The target is a Bacteroidales 3-hydroxymyristoyl/3-hydroxydecanoyl-(acyl carrier protein) dehydratase. Its binding site comprises a helix bearing E62, E63, I66, E67 and A70, a stretch of mostly strand from I93 to S100, and loops containing R25 to M28, L53 and F54.

Target sequence: MNPYISHFQYPVYSGDSVLELIPQREPMVMVDKFFGIDDRDSFSGLTVTEGNLFCCNGILTEEGVIEHFAQSAAARIGFLFVQNNETVPVGFIGAVSKFSIHAYPRVGNELLTVVSIIQEVENITLAGVKSWVEDELIAEGELKIYLNK

Starting 93-residue minibinder: SRIVKVVRARALLEALAAEGLIDADLDDPDVEVLAYAVPHGDRVRIMAVQHDPDGTTDAGFLTLSLDDELDVEYLDDDGEPRPLDPETLAALQ

The two are predicted to dock like this:
Amino acid sequence: MNPYISHFQYPVYSGDSVLELIPQREPMVMVDKFFGIDDRDSFSGLTVTEGNLFCCNGILTEEGVIEHFAQSAAARIGFLFVQNNETVPVGFIGAVSKFSIHAYPRVGNELLTVVSIIQEVENITLAGVKSWVEDELIAEGELKIYLNK
Amino acid sequence: SRIVKVVRARALLEALAAEGLIDADLDDPDVEVLAYAVPHGDRVRIMAVQHDPDGTTDAGFLTLSLDDELDVEYLDDDGEPRPLDPETLAALQ
């Protein structure tokens, strides 16, 4: 059911090292694992904790999943800048469209998330995003990211 | 740190829409705006969310440094509008 499951075995960045890829800091960190890039796809994860800012009554809210999507794309971008020995950017504008949540993640669940590049035009990146808990696709949408230099 | 519901952020939403980053009707009462503090700074992250009739959601997000010149309000715990300014942002963190 998750066709990408083999990509989620060995994170390249996890725990505090993920903070090298993204500008967000606790309590706003919504990605805790990054597994790398394969062609157009990048792989990231989040284990839902009880103290998470976007948790309400043991459930990660829609806004929390949306933020996780945004930070998954930010981690991808940060990884590319780190690979090029460049300073990781801050201050970008983004949008999610056609977002669908099929199941709400619960505390203890791990989101496994794929960001797939569709197109890059000027300073705008268009990507598809999908997230699984185990073998269940729980959310999907499209991202538009404007990187402000 | 906490999430607050923003009730007046028209200039910021207009900036997002002008960049083509959200596709929300800014006069639509069904558009919700959430603001939350970014730790260790005077920045706020704003997310505007619009639920479509087909069951999908569009959202736009932006991180800004607040100052006294921004006309942004949030609802406090009692449902009262309050300015979202640097002093309030520091108190929310």

All structures and binding outcomes here are computational predictions, and none has been measured experimentally. Mutations are always in the binder, and each mutant is compared with its parent, the best design so far.

What does M47R+T56Q do to the starting design?

It is expected to reduce affinity sharply, and no reliable pose emerges. Binder M47 lies against target E63, I66 and E67, and binder T56 against target K98. Arginine might seem suited to those glutamates, but could sacrifice nonpolar packing on I66. Either mutation may be responsible.

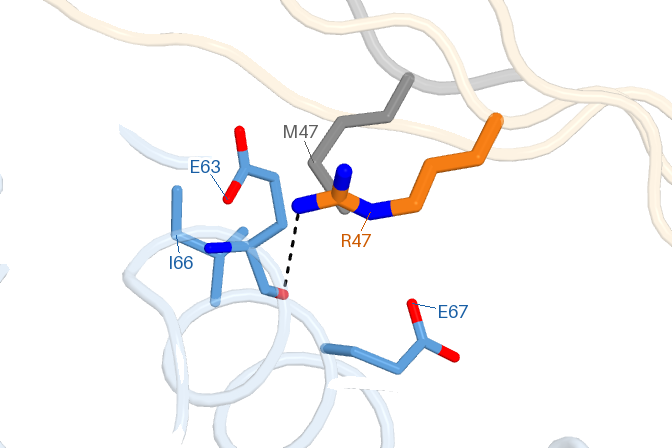
M47R beside target E63, I66 and E67, with the old side chain gray, the new one orange and target residues blue. Dashes in these pictures mark polar contacts in a single prediction; the text follows the consensus of the predictions, so the two can differ.

How does Y36H+G55V+A59L fare?

Predicted affinity falls steeply, leaving the placement uncertain. Binder Y36 packs against target M28 and F54 and hydrogen-bonds to E67, a reach that histidine may lack. Larger residues might also crowd binder G55, which grazes target F99, or binder A59, which meets target I66 and pairs with the V96 backbone.

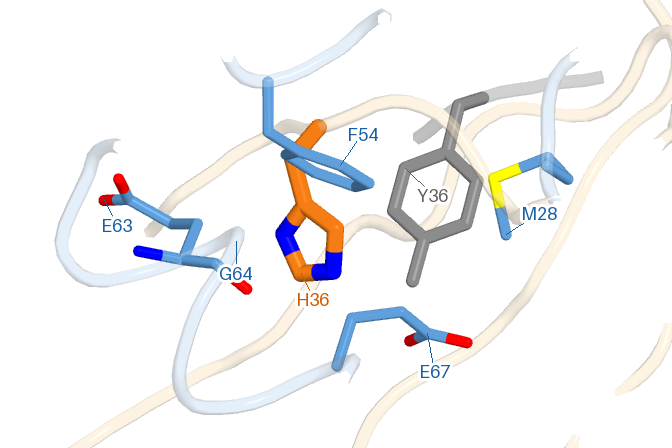
Y36H, overlaid on the parent's pose, near target M28, F54, E63 and E67.

What follows from R2A+F61M?

Affinity is expected to stay about the same, so the parent remains. Binder position 2 only brushes target L53 either way. Like F61, binder M61 contacts target A70, G94 and A95 and keeps the backbone hydrogen bond to G94, while trading V96 for I66. A long, flexible nonpolar chain can apparently replace the ring.

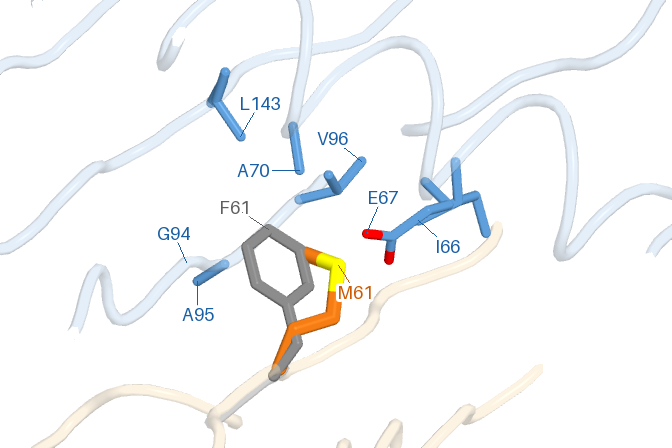
F61M among target I66, A70, G94, A95 and V96.

What about L21M+T56M+F61N?

A large loss of affinity is expected, with no dependable pose. In the parent, binder L21 touches target I93, A95 and Y146, and binder T56 touches target K98. Putting polar asparagine into the largely nonpolar surroundings of binder F61 is a plausible cause, though not an isolated one.

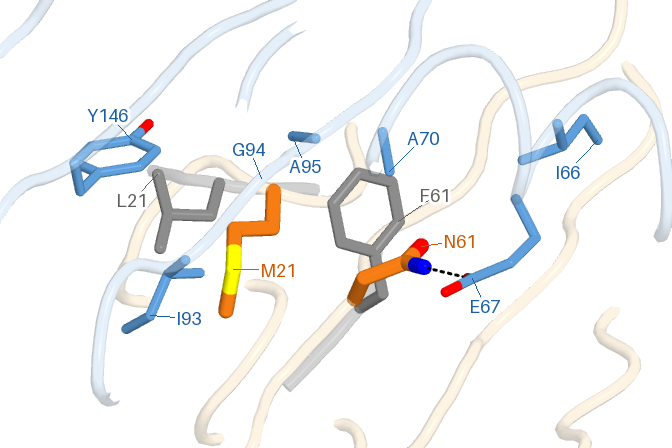
F61N and L21M near target I66, A70, I93, A95 and Y146.

How does M47V+T56M compare?

This pair is expected to reduce affinity greatly, and the model cannot place it reliably. Valine may be too short to reach the target helix as binder M47 does, but the change beside target K98 could matter as much.

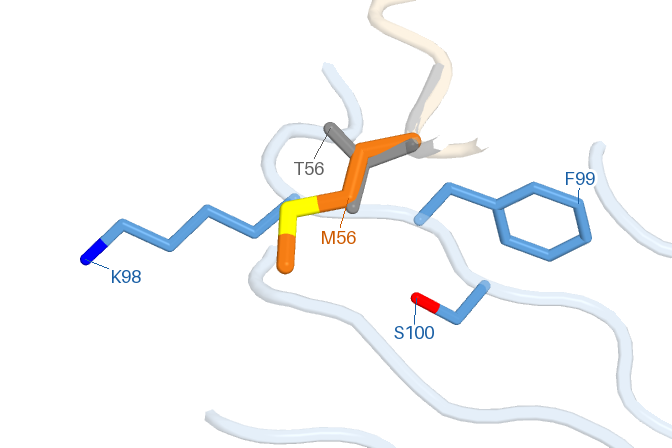
T56M beside target K98, F99 and S100.

What is the effect of E14A+L66I?

It is expected to enhance affinity, and the mutant becomes the parent. Neither the helix position 14 nor the loop position 66 of the binder touches the target consistently, before or after, so contacts do not explain the gain.

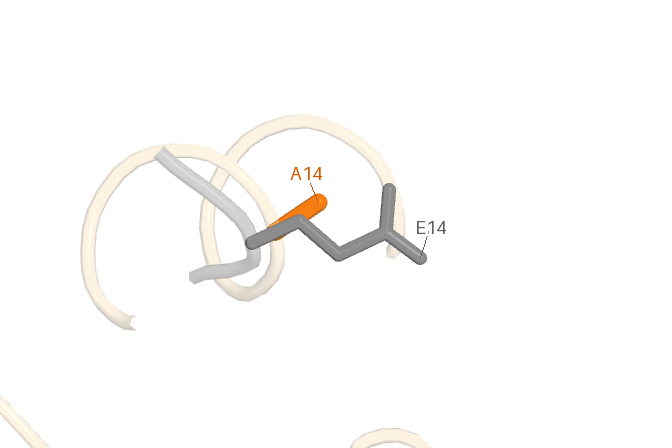
E14A, with no target residue close enough to draw.

What happens with S1Q+Y36P+F61G?

Expected affinity drops heavily, and no trustworthy pose remains. Binder S1 had rested on target P27. The other mutations remove aromatic rings that contacted the target loops, helix and strand, and both proline and glycine tend to destabilize strands like those they enter.

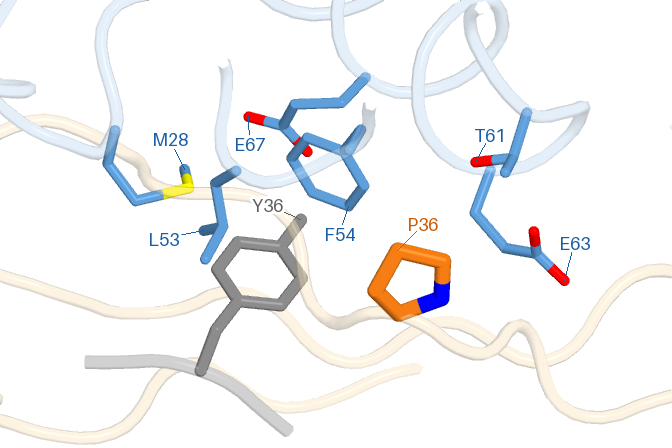
Y36P, overlaid on the parent's pose, near target M28, L53, F54 and E67.

Where does I22M+V49L lead?

The mutant is expected to enhance affinity and takes over as parent. Binder position 22 still makes no lasting contact, but the longer L49 reaches target E62, which V49 did not. Binder L16, R45 and F61 gain contacts with target I93, M28 and I145, respectively, and binder E32 no longer sits close to the like-charged target E63. Better packing and less repulsion may both contribute.

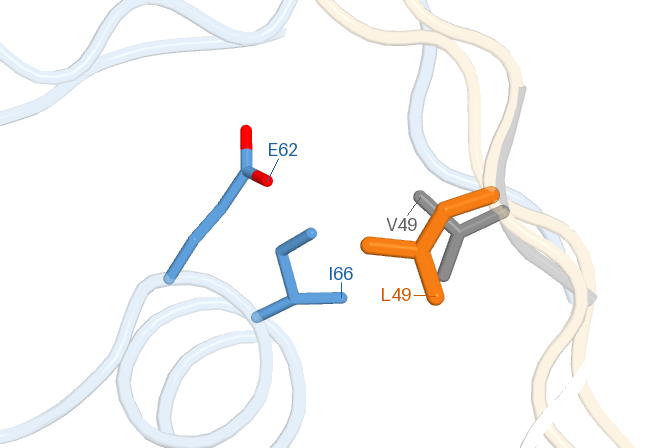
V49L beside target E62 and I66.

What does L34M+L62F change?

Predicted affinity hardly moves, and the parent is kept. Binder position 34 still meets target E63, and binder position 62 still meets target I93, suggesting that both accept other nonpolar shapes. Some of the parent's added packing disappears and the E32 repulsion returns, without evident net cost.

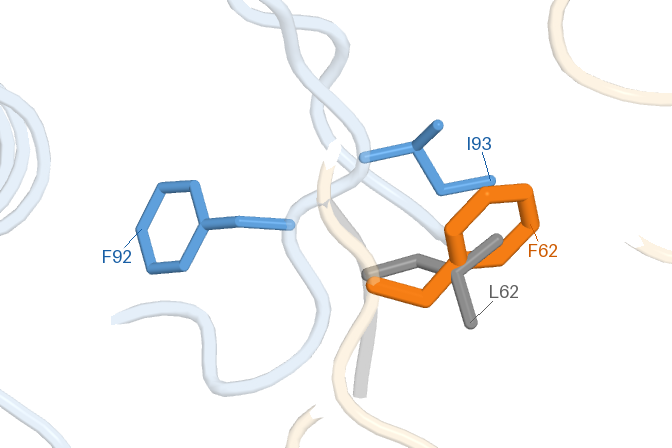
L62F beside target F92 and I93.

How does R45Y+H51L+F61L turn out?

It is expected to reduce affinity severely. Binder Y45 touches target Q24 and M28 but cannot form arginine's salt bridge to E67. Binder L51 loses the hydrogen bond to target E62. Binder L61 keeps its bond to target G94 but gives up A70, A95, L143 and I145. Polar pairing and nonpolar packing are lost together, so their shares are unclear.

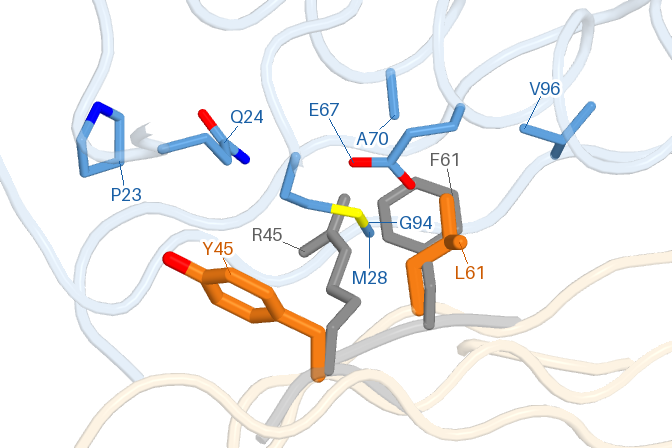
F61L and R45Y near target Q24, M28, E67, A70 and G94.

What comes of R43E+D58W+A59Y?

Little change in affinity is expected, so the parent stays, although the mutant docks differently. Binder position 43 loses a marginal contact with target V90. Binder position 58 moves from target S97 and K98 to G94 and A95, while Y59 takes over the G94 backbone bond and much of the patch that F61 occupied. The strand seems to accommodate these bulky residues by sliding.

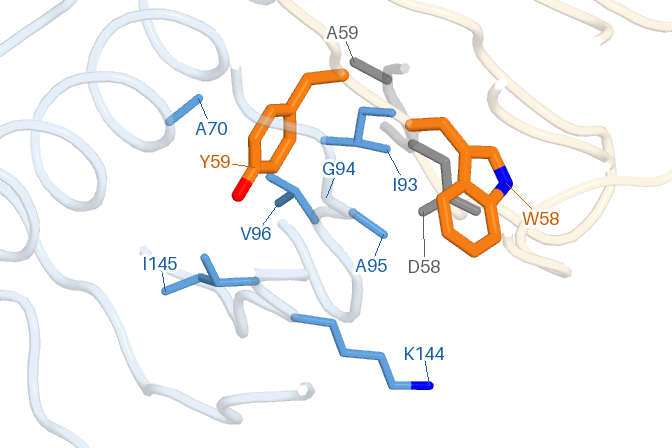
A59Y and D58W, with the parent overlaid on the new pose, near target A70 and I93 to V96.

How about R43P+R45L?

Affinity is expected to decline, and the parent stands. Binder P43 only skims target M28. Binder L45 contacts target M28, F54 and E67, but the salt bridge is gone, as are the contacts of binder S1 and I3 with the target loops. Nonpolar packing may be a poor substitute for charge pairing here.

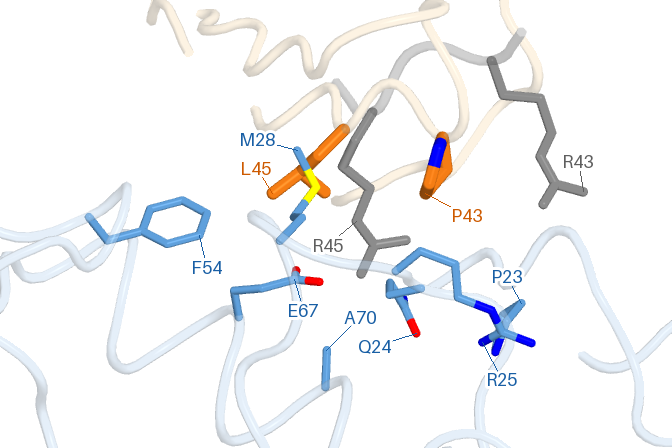
R45L and R43P near target M28, F54 and E67.

What results from D58P+L62M?

The expected reduction in affinity is large, and the pose is unresolved. Binder D58 had touched target S97 and hydrogen-bonded to the K98 backbone. Proline could distort this paired strand, making it a likelier cause than the conservative change beside target I93.

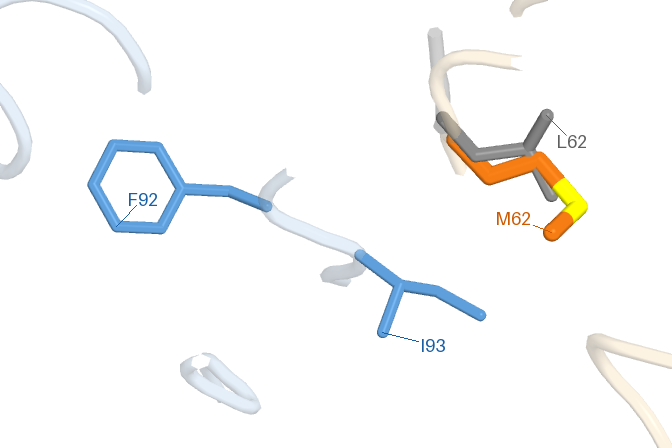
L62M beside target F92 and I93.

How does I3A+L21M perform?

It is expected to reduce affinity. Binder I3 packs against target L53 and F54, whereas A3 scarcely reaches L53. Binder M21 keeps leucine's contacts and adds target Y146, so the loss more plausibly reflects the uncovered nonpolar loop, perhaps with the return of binder E32 toward target E63.

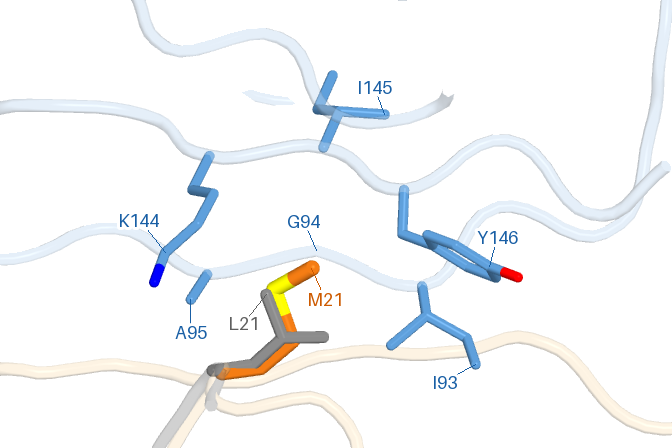
L21M near target I93, G94, A95, K144 and Y146.

And I3Y+A59M?

Predicted affinity is far lower, with no convincing placement. Tyrosine may be too bulky against target L53 and F54, or methionine too large against target I66 and V96. The earlier mutant that tolerated a large residue at binder position 59 did so in a different pose.

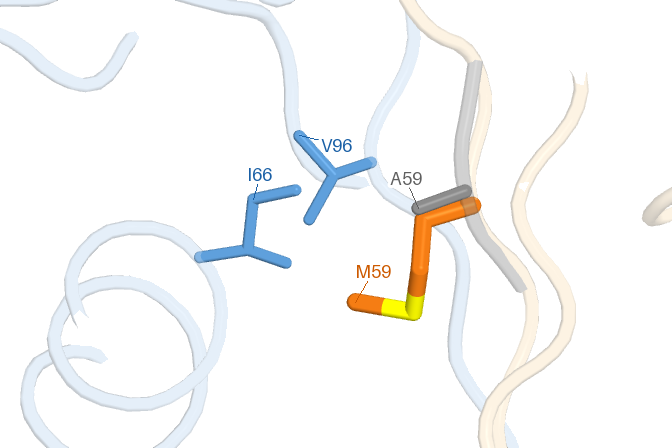
A59M beside target I66 and V96.

What does I3V+L21R+L62V bring?

These mutations are expected to enhance affinity and are carried forward. Binder V3 preserves the packing against target L53 and F54. Binder R21 and V62 make no sustained contact, and target I93 is released. Binder F61 gains target I66 and V96 but loses L143 and its G94 backbone bond. The binder may sit better this way, but the contacts do not clearly account for the gain.

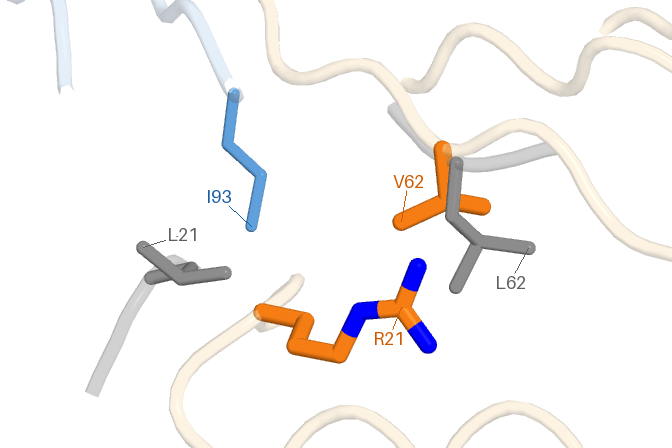
L21R and L62V, with the parent overlaid on the new pose, near target I93.

What is the outcome of Y36H+M47L+T56Y?

Affinity is expected to fall a long way. Binder H36 touches only target E63, giving up M28, L53, F54 and the E67 hydrogen bond. Binder L47 keeps target E63 but loses I66, while binder Y56 still meets target K98. Shorter side chains at 36 and 47 probably leave the helix and loops poorly covered.

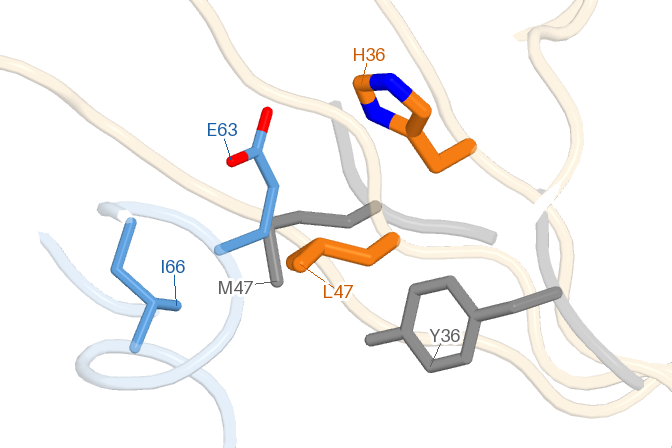
Y36H and M47L, with the parent overlaid on the new pose, near target E63 and I66.

The best design overall carries I3V+E14A+L21R+I22M+V49L+L62V+L66I. It has a confidently modeled interface and is expected to bind much more strongly than the starting design.

Final sequence: SRVVKVVRARALLAALAAEGRMDADLDDPDVEVLAYAVPHGDRVRIMALQHDPDGTTDAGFVTLSIDDELDVEYLDDDGEPRPLDPETLAALQ

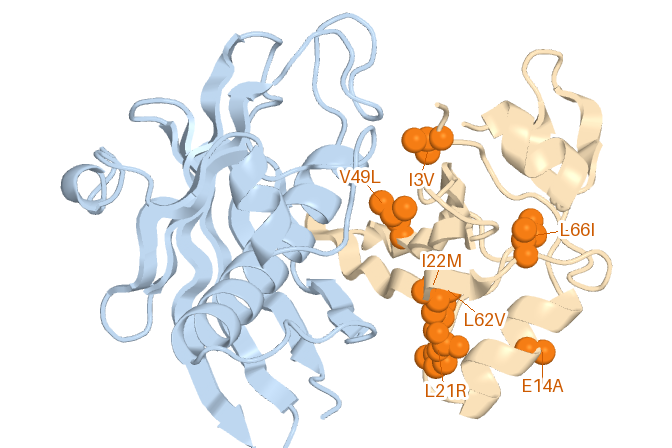
The final complex, with the target pale blue, the binder pale orange and side chains that differ from the start as orange spheres.

The predictions favor a binder strand that pairs with the target's strand, through backbone bonds from T57 to target F99 and from A59 to target V96. In this pose, position 59 is best kept small, and position 61 needs a large nonpolar residue, phenylalanine or possibly methionine, over target I66, A70 and A95. Along the target helix, the models favor binder R45 and Y36 pairing with E67, binder H51 and T57 hydrogen-bonding to E62, and binder L34, M47 and L49 providing packing. Target L53 and F54 suit the ring of binder Y36 and a branched aliphatic residue at binder position 3, while contact with target I93 appears dispensable.

The predictions argue against proline in the contacting strands, small or polar residues at 61, loss of the positive charge at 45, and replacement of Y36, M47 or T56. Because mutations were always made in combination, these preferences are inferences from recurring patterns.